Biochemist: The target is the UPF0102 protein CWE09_08015 from Aliidiomarina: MNTRSTGTFYENKAESYLCRQGLTLVERNFRLSGGEIDLIMRDQEFWVFVEVKYRADSSTEHPLGQIRHTQLSRIKRSAKVYLYSKGLSEYLTPCRFDVVAITAYPADIIWLPNAF

The starting binder is a nanobody, numbered sequentially along its chain: QVQLVESGGGLVQPGGSLRLSCAASGFTGSVLLMGWYRQAPGKQRELVARFYSNGRTNYADSVKGRFTISGDNAKNTVYLQMNSLKPEDTAVYYCNAYIRFPDSGRLFEEYWGQGTQVTVSS

Computed backbone of the complex, before any changes:
């Protein structure tokens, strides 16, 4: 039995979806003190930082409703650190922040490029 | 008060066409995406088509090539042109929208219309 969390399953689903849309995976679950980025991908010249949200069953709140502005500030800060670690300027490097929201009932994937 | 107003449903013969529209009003936020879901009796609600404010679209496999979604961002309105209709397209069609409000603690808020009946019957 796979001991991975439900979150890993949906992150893999989001990754697969984005790859079918032409993006290329760079890194999963980039972790720093103070923040995490679920997926880091490339779309041509863009570095794409992806937040994955999901609803696995009968919860009434849609995954897009789970996203708070305060959470997004941490992702943006982590992306700045990531770019710096690659020797890249946050101001000169094309990058964007995408959201992928996945539900099971109904089965659906919403991809919001440049969401924040 | 956010309102999603749907129109264009009705009864049509197989092979016929209908055009649905949905207009979002009553707010100061930005519409990020709008779309159509449908629910037939005894079935789960399913995505039909989605229009993003940047012009990107999505379609369910069952409607590709027959349905076309388009939007008018200035009017916060989405249209669904349904051609070559089949009896299995019979359902209540619901408009859906995700709206960003600058003063909200959440990134997006979700809204649904009341639904419009589409019936395809010989």
């Amino acid at each position: 039995m796979n001991t991975r969390s439900t979150g890993t399953f949906y992150e893999n689903k989001a990754e697969s979806y984005l790859c079918r849309q032409g993006l290329t995976l760079v890194e999963r679950n980039f972790r720093l003190s103070g923040g995490e980025i679920d997926l880091i991908m490339r779309d041509q010249e863009f570095w794409v930082f992806v937040e994955v949200k999901y609803r696995a069953d009968s919860s009434t709140e849609h995954p897009l409703g789970q996203i708070r502005h305060t959470q997004l500030s941490r992702i943006k800060r982590s992306a700045k650190v990531y770019l710096y670690s690659k020797g890249l300027s946050e101001y000169l490097t094309p990058c964007r922040f995408d959201v992928v929201a996945i539900t099971a009932y109904p089965a659906d994937i919403i991809w919001l490029p440049n969401a924040f | 008060q956010v309102q999603l107003v749907e129109s264009g449903g009705g009864l049509v013969q197989p092979g016929g066409s209908l055009r649905l529209s949905c207009a979002a009003s009553g707010f100061t936020g930005s519409v990020l995406l709008m779309g159509w879901y449908r629910q037939a009796p005894g079935k789960q609600r399913e995505l039909v088509a989605r229009f993003y404010s940047n012009g990107r679209t999505n379609y369910a496999d069952s409607v590709k090539g027959r349905f076309t979604i388009s939007g008018d961002n200035a009017k916060n309105t989405v249209y669904l042109q349904m051609n070559s209709l089949k009896p299995e397209d019979t359902a209540v069609y619901y408009c859906n929208a995700y709206i960003r409000f600058p003063d909200s603690g959440r990134l997006f808020e979700e809204y649904w219309g009341q639904g419009t009946q589409v019936t395809v019957s010989s």

All structures and binding outcomes here are computed predictions, not measurements.

How does isoleucine in place of the binder's Arg56 affect the favourability of binding?

Structural biologist: It is predicted to go down. This CDR2 arginine rests against target Trp111, but the mutant cannot be placed reliably, so its contacts are unknown. The starting design remains our reference.

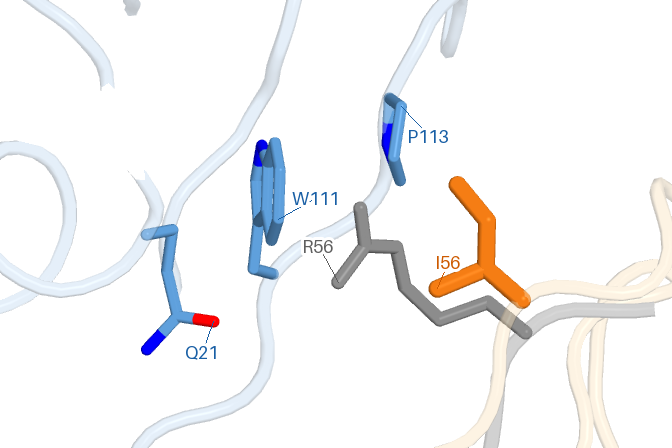
Isoleucine (orange) in place of Arg56 (gray), with target Gln21, Trp111 and Pro113 (blue). Only one of the repeated predictions is pictured each time, with dashes for its possible hydrogen bonds; only those that persist from model to model count as bonds in the text.

Biochemist: What do histidine in place of Ser53 and valine in place of Gly105 do?

Structural biologist: They strengthen predicted binding, making this candidate the reference. Position 53 in CDR2 has no stable contact either way, and 105 in CDR3 keeps its backbone hydrogen bond with target His69. The binder shifts, bringing its Leu32 against target Leu64 and Leu112 but breaking its Arg50 salt bridge to target Asp108. Neither mutation can be credited alone.

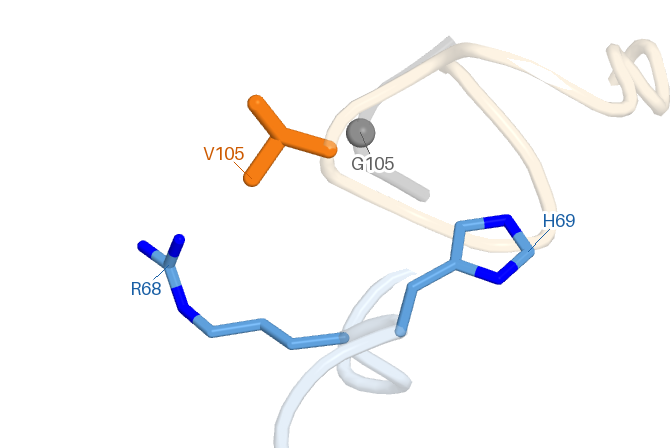
Valine in place of Gly105, with target Arg68 and His69.

Biochemist: Do methionine in place of Leu32 and asparagine in place of Leu33 improve binding?

Structural biologist: No, predicted binding worsens. These CDR1 leucines touch target His62, Leu64 and Leu112. In the candidate's different pose, methionine meets target Leu112 and Ala115, while asparagine hydrogen-bonds to the Trp111 backbone. That bond may not repay the lost nonpolar packing.

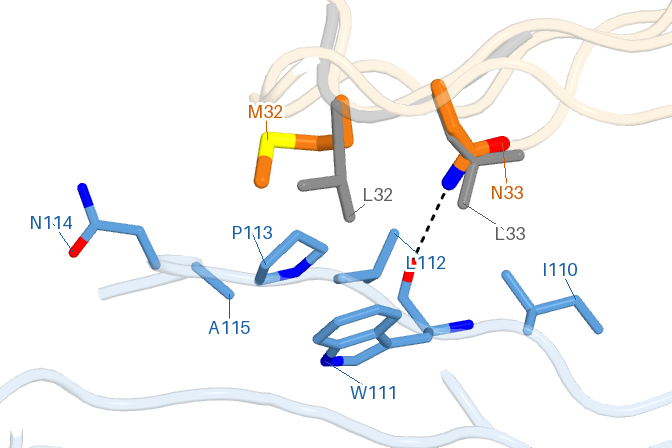
Methionine and asparagine in place of Leu32 and Leu33, with target Ile110 to Ala115 and the old binder overlaid on the new pose.

Biochemist: Would valine in place of Tyr52 improve on the reference?

Structural biologist: Yes, a predicted improvement, and it carries forward. The CDR2 tyrosine contacts target His62 and Ile110, whereas valine only grazes Trp111 to Pro113. The binder shifts, its Arg50 regains the salt bridge, and its His53 hydrogen-bonds to the target's Pro113 backbone. A smaller side chain may let these neighbours settle in.

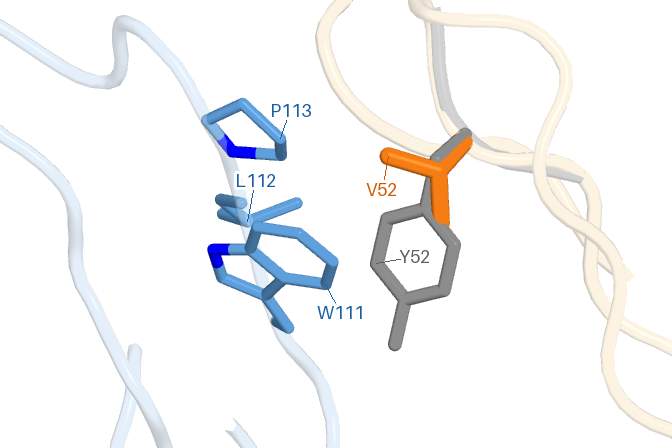
Valine in place of Tyr52, with target Trp111 to Pro113 and the old binder overlaid on the new pose.

Biochemist: Are glycine in place of Val105 and proline in place of Leu107 a help, a hindrance or neither?

Structural biologist: A large predicted hindrance. CDR3 loses its backbone hydrogen bonds with target His69 and Ile67, and the pose shifts, though proline still touches target Leu72 and Phe116. Glycine adds flexibility and proline lacks an amide hydrogen, but their effects cannot be separated here.

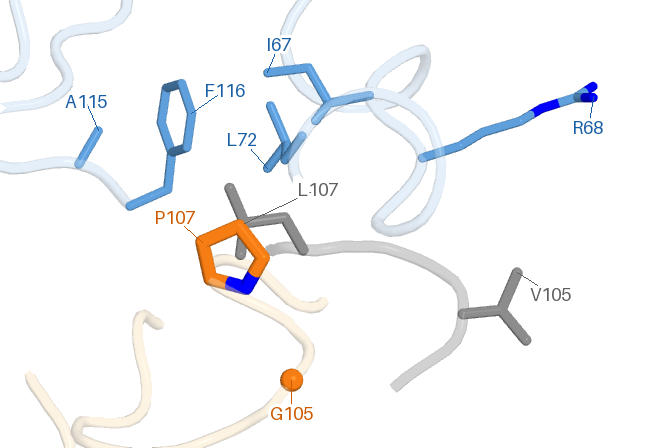
Glycine and proline in place of Val105 and Leu107, with target Ile67, Leu72 and Phe116.

Biochemist: Does phenylalanine in place of Pro102 tighten or loosen the modelled complex?

Structural biologist: It loosens it. Proline skims target His69, while phenylalanine finds no lasting partner, and binder Val105 and Leu107 lose their backbone bonds to the target. Proline's rigidity may help shape CDR3.

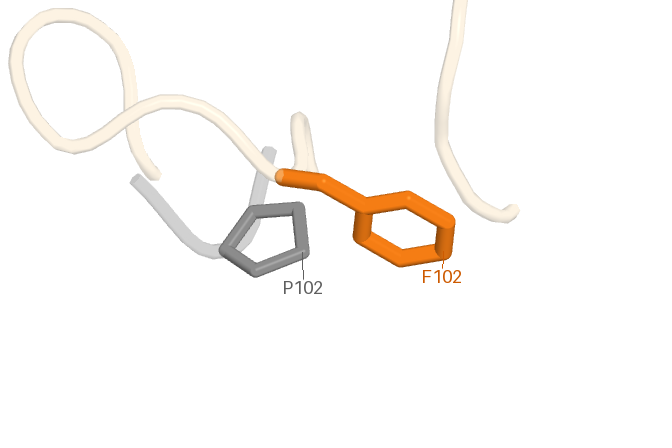
Phenylalanine in place of Pro102, with no target residue near enough to draw.

Biochemist: How does binding favourability respond to lysine in place of Tyr98 and glycine in place of Val105?

Structural biologist: It falls sharply in the prediction. Both CDR3 positions keep their contacts, with target Leu64 and His69 respectively, but binder Leu107 leaves target Leu72 and Phe116. A charge beside a leucine, a floppier loop, or both could be responsible.

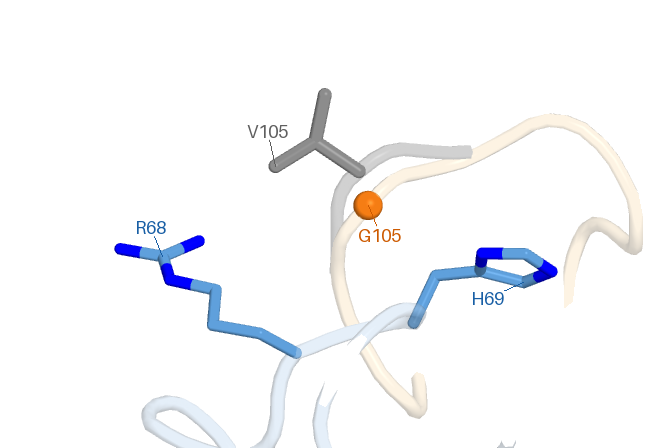
Glycine in place of Val105, with target Arg68 and His69.

Biochemist: What do prolines in place of Leu33 and Leu107 do?

Structural biologist: They strengthen predicted binding, and both join the reference. Position 33 moves from target Ile110 to Leu112. Position 107 gives up its backbone bond but nestles against target Ile67, Arg68, His69 and Leu72. That bond is evidently dispensable in this setting, though either proline could supply the gain.

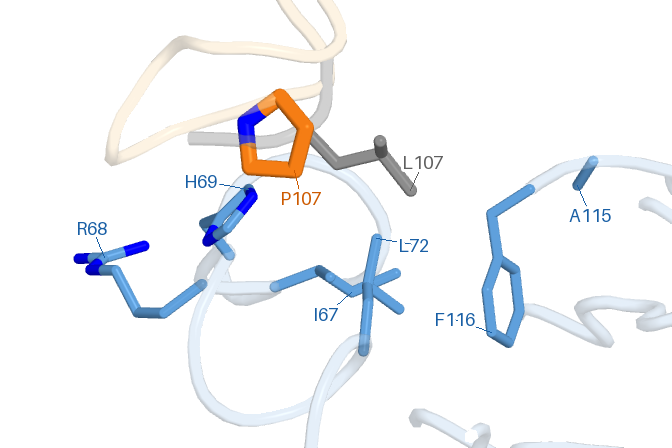
Proline in place of Leu107, with target Ile67, Arg68, His69 and Leu72.

Biochemist: Do tryptophan in place of Val52 and tyrosine in place of His53 improve binding?

Structural biologist: No, it is predicted to be far worse. Tryptophan gains a hydrogen bond to the target's Trp111 backbone, but tyrosine only brushes the surface, losing histidine's hold on target Leu112 and Pro113. Two larger rings may crowd CDR2.

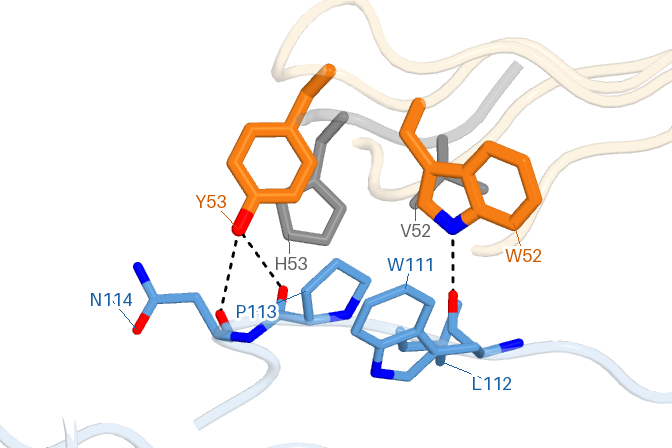
Tryptophan and tyrosine in place of Val52 and His53, with target Trp111 to Asn114.

Biochemist: Would tyrosine in place of Val52, alone, improve on the reference?

Structural biologist: No, a large predicted setback. Tyrosine lies against target Trp111 and bonds to its backbone, yet binder His53 loses its contacts with target Leu112 and Pro113. Bulk at 52 seems to cost its neighbour more than it gains.

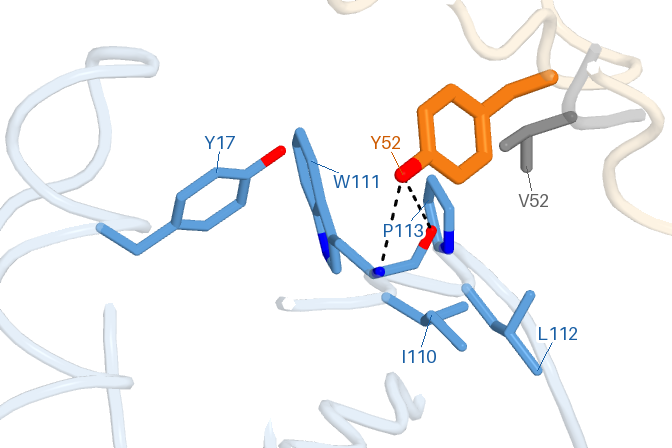
Tyrosine in place of Val52, with target Tyr17 and Ile110 to Pro113.

Biochemist: What is your verdict on serine in place of His53?

Structural biologist: A predicted hindrance. Serine hardly reaches target Pro113, whereas histidine bonds to that residue's backbone and presses against both it and Leu112. Serine is probably too short.

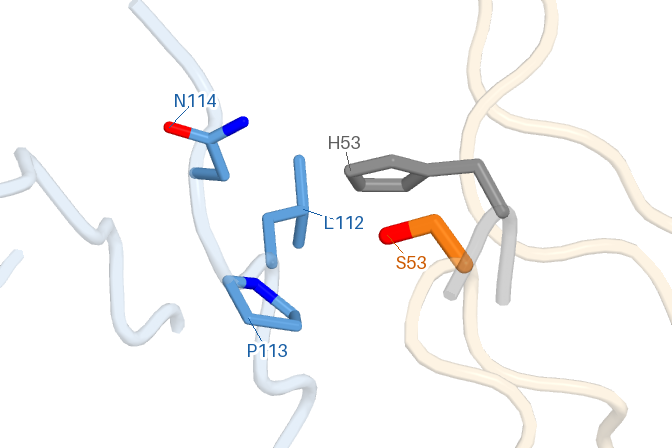
Serine in place of His53, with target Leu112, Pro113 and Asn114.

Biochemist: Does phenylalanine in place of Tyr98 tighten or loosen the modelled complex?

Structural biologist: It tightens it, and this candidate becomes the reference. The ring stays against target His62 and Leu64, losing only the hydrogen bond to His62. Perhaps that bond does not repay stripping water from the hydroxyl.

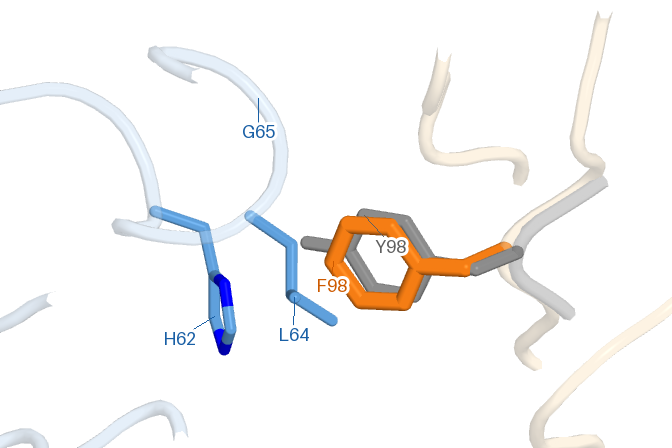
Phenylalanine in place of Tyr98, with target His62, Leu64 and Gly65.

Biochemist: How does tryptophan in place of Pro107 affect binding favourability?

Structural biologist: It is predicted to drop steeply, although tryptophan adds bonds to the target backbone at Ile67 and Ala115. Binder Arg100 and Phe108 lose their packing against target Phe116 and Ala115 respectively, so the large ring may displace useful neighbours.

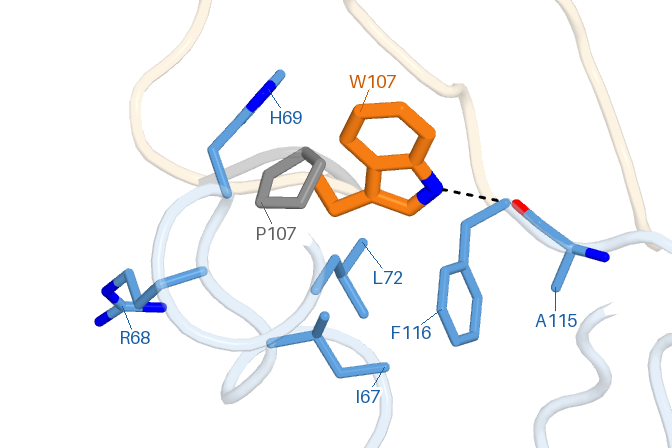
Tryptophan in place of Pro107, with target Ile67, His69, Leu72, Ala115 and Phe116.

Biochemist: What do methionine in place of Val52 and arginine in place of Pro102 do?

Structural biologist: They weaken predicted binding. Methionine reaches target Leu112, arginine loses proline's light touch on target His69, and binder His53 again loses its contacts. That fits crowding at 52, though removing the proline may also matter.

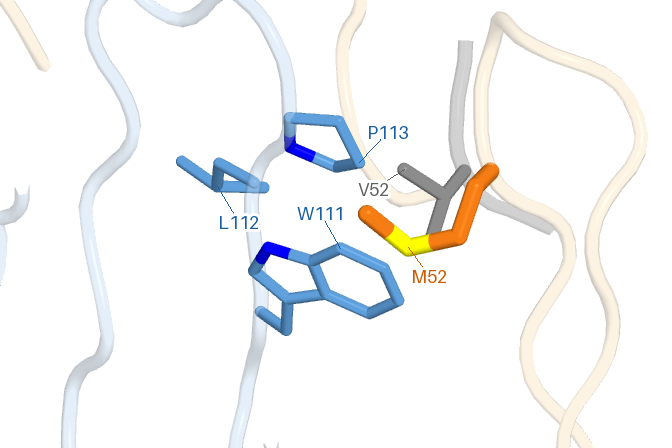
Methionine in place of Val52, with target Trp111, Leu112 and Pro113.

Biochemist: Do phenylalanine in place of Arg50 and isoleucine in place of Arg100 improve binding?

Structural biologist: No, predicted binding is much worse. In the reference, CDR2's Arg50 pairs with target Asp108, and CDR3's Arg100 bonds to the target's Ala115 backbone. Nonpolar side chains can do neither, a plausible cause, though this candidate has no trustworthy pose.

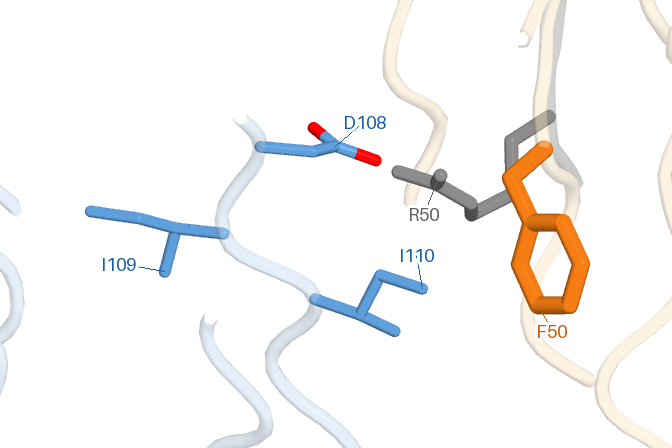
Phenylalanine in place of Arg50, with target Asp108, Ile109 and Ile110.

Biochemist: Would methionine in place of Phe98 improve on the reference?

Structural biologist: No, a predicted setback. Both touch target His62 and Leu64, so the contacts don't explain it. A flat, rigid ring may fit better than a flexible chain.

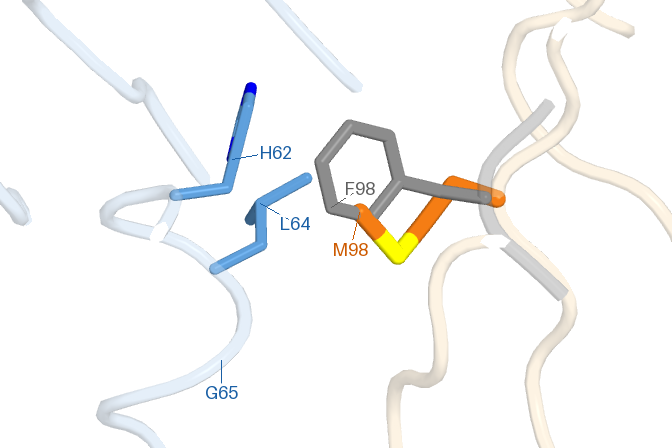
Methionine in place of Phe98, with target His62, Leu64 and Gly65.

Biochemist: Is valine in place of Arg100 a help, a hindrance or neither?

Structural biologist: A major predicted hindrance. Arginine lies along target Ala115 and Phe116 and bonds to the Ala115 backbone, while valine makes no stable contact. It probably lacks the reach, and its side chain cannot donate a hydrogen bond.

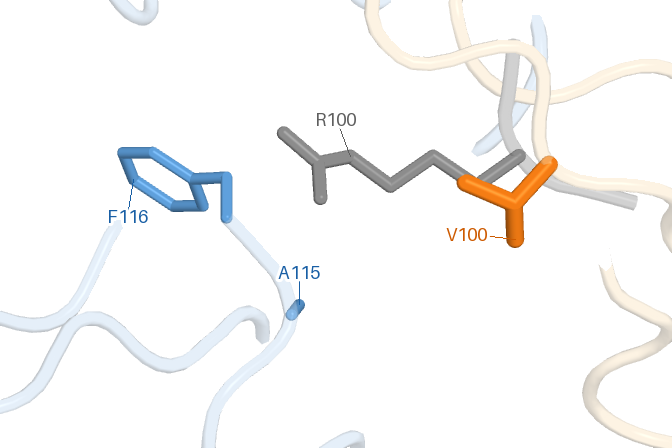
Valine in place of Arg100, with target Ala115 and Phe116.

Biochemist: Which candidate is best overall?

Structural biologist: The one carrying Pro33, Val52, His53, Phe98, Val105 and Pro107. Its interface is confidently modelled, and it is predicted to bind far better than the start: QVQLVESGGGLVQPGGSLRLSCAASGFTGSVLPMGWYRQAPGKQRELVARFVHNGRTNYADSVKGRFTISGDNAKNTVYLQMNSLKPEDTAVYYCNAFIRFPDSVRPFEEYWGQGTQVTVSS

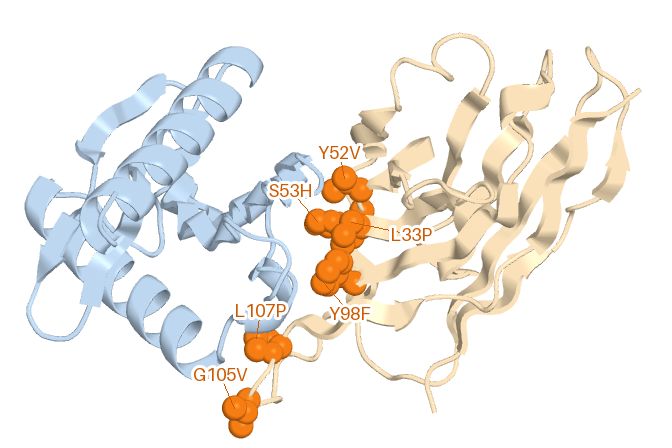
The final complex, with the target pale blue, the binder pale orange and side chains that differ from the start as orange spheres.

Biochemist: What does this target want from a binder?

Structural biologist: Along the target's Asp108 to Pro113, the predictions favour a positive charge at binder position 50, histidine at 53 for packing and a backbone bond, and a small valine at 52. Arginine is favoured at binder 56, beside target Tyr17 and Trp111, and at 100, reaching target Ala115 and Phe116.

Along the target's Glu61 to Leu72, they favour an aromatic ring without a hydroxyl at binder 98, and proline at 102. Binder Arg106 pairs with target Glu61 and binder Phe108 covers target Leu64 and Ile67, though neither is varied. The binder's compact Pro33, Val105 and Pro107 fit well, but each arrives with a second mutation, so its own contribution is uncertain.

The predictions argue against bulk at 52 or 107, nonpolar replacements for the arginines at 56 and 100, and new hydrogen bonds gained at the expense of a neighbour's contacts.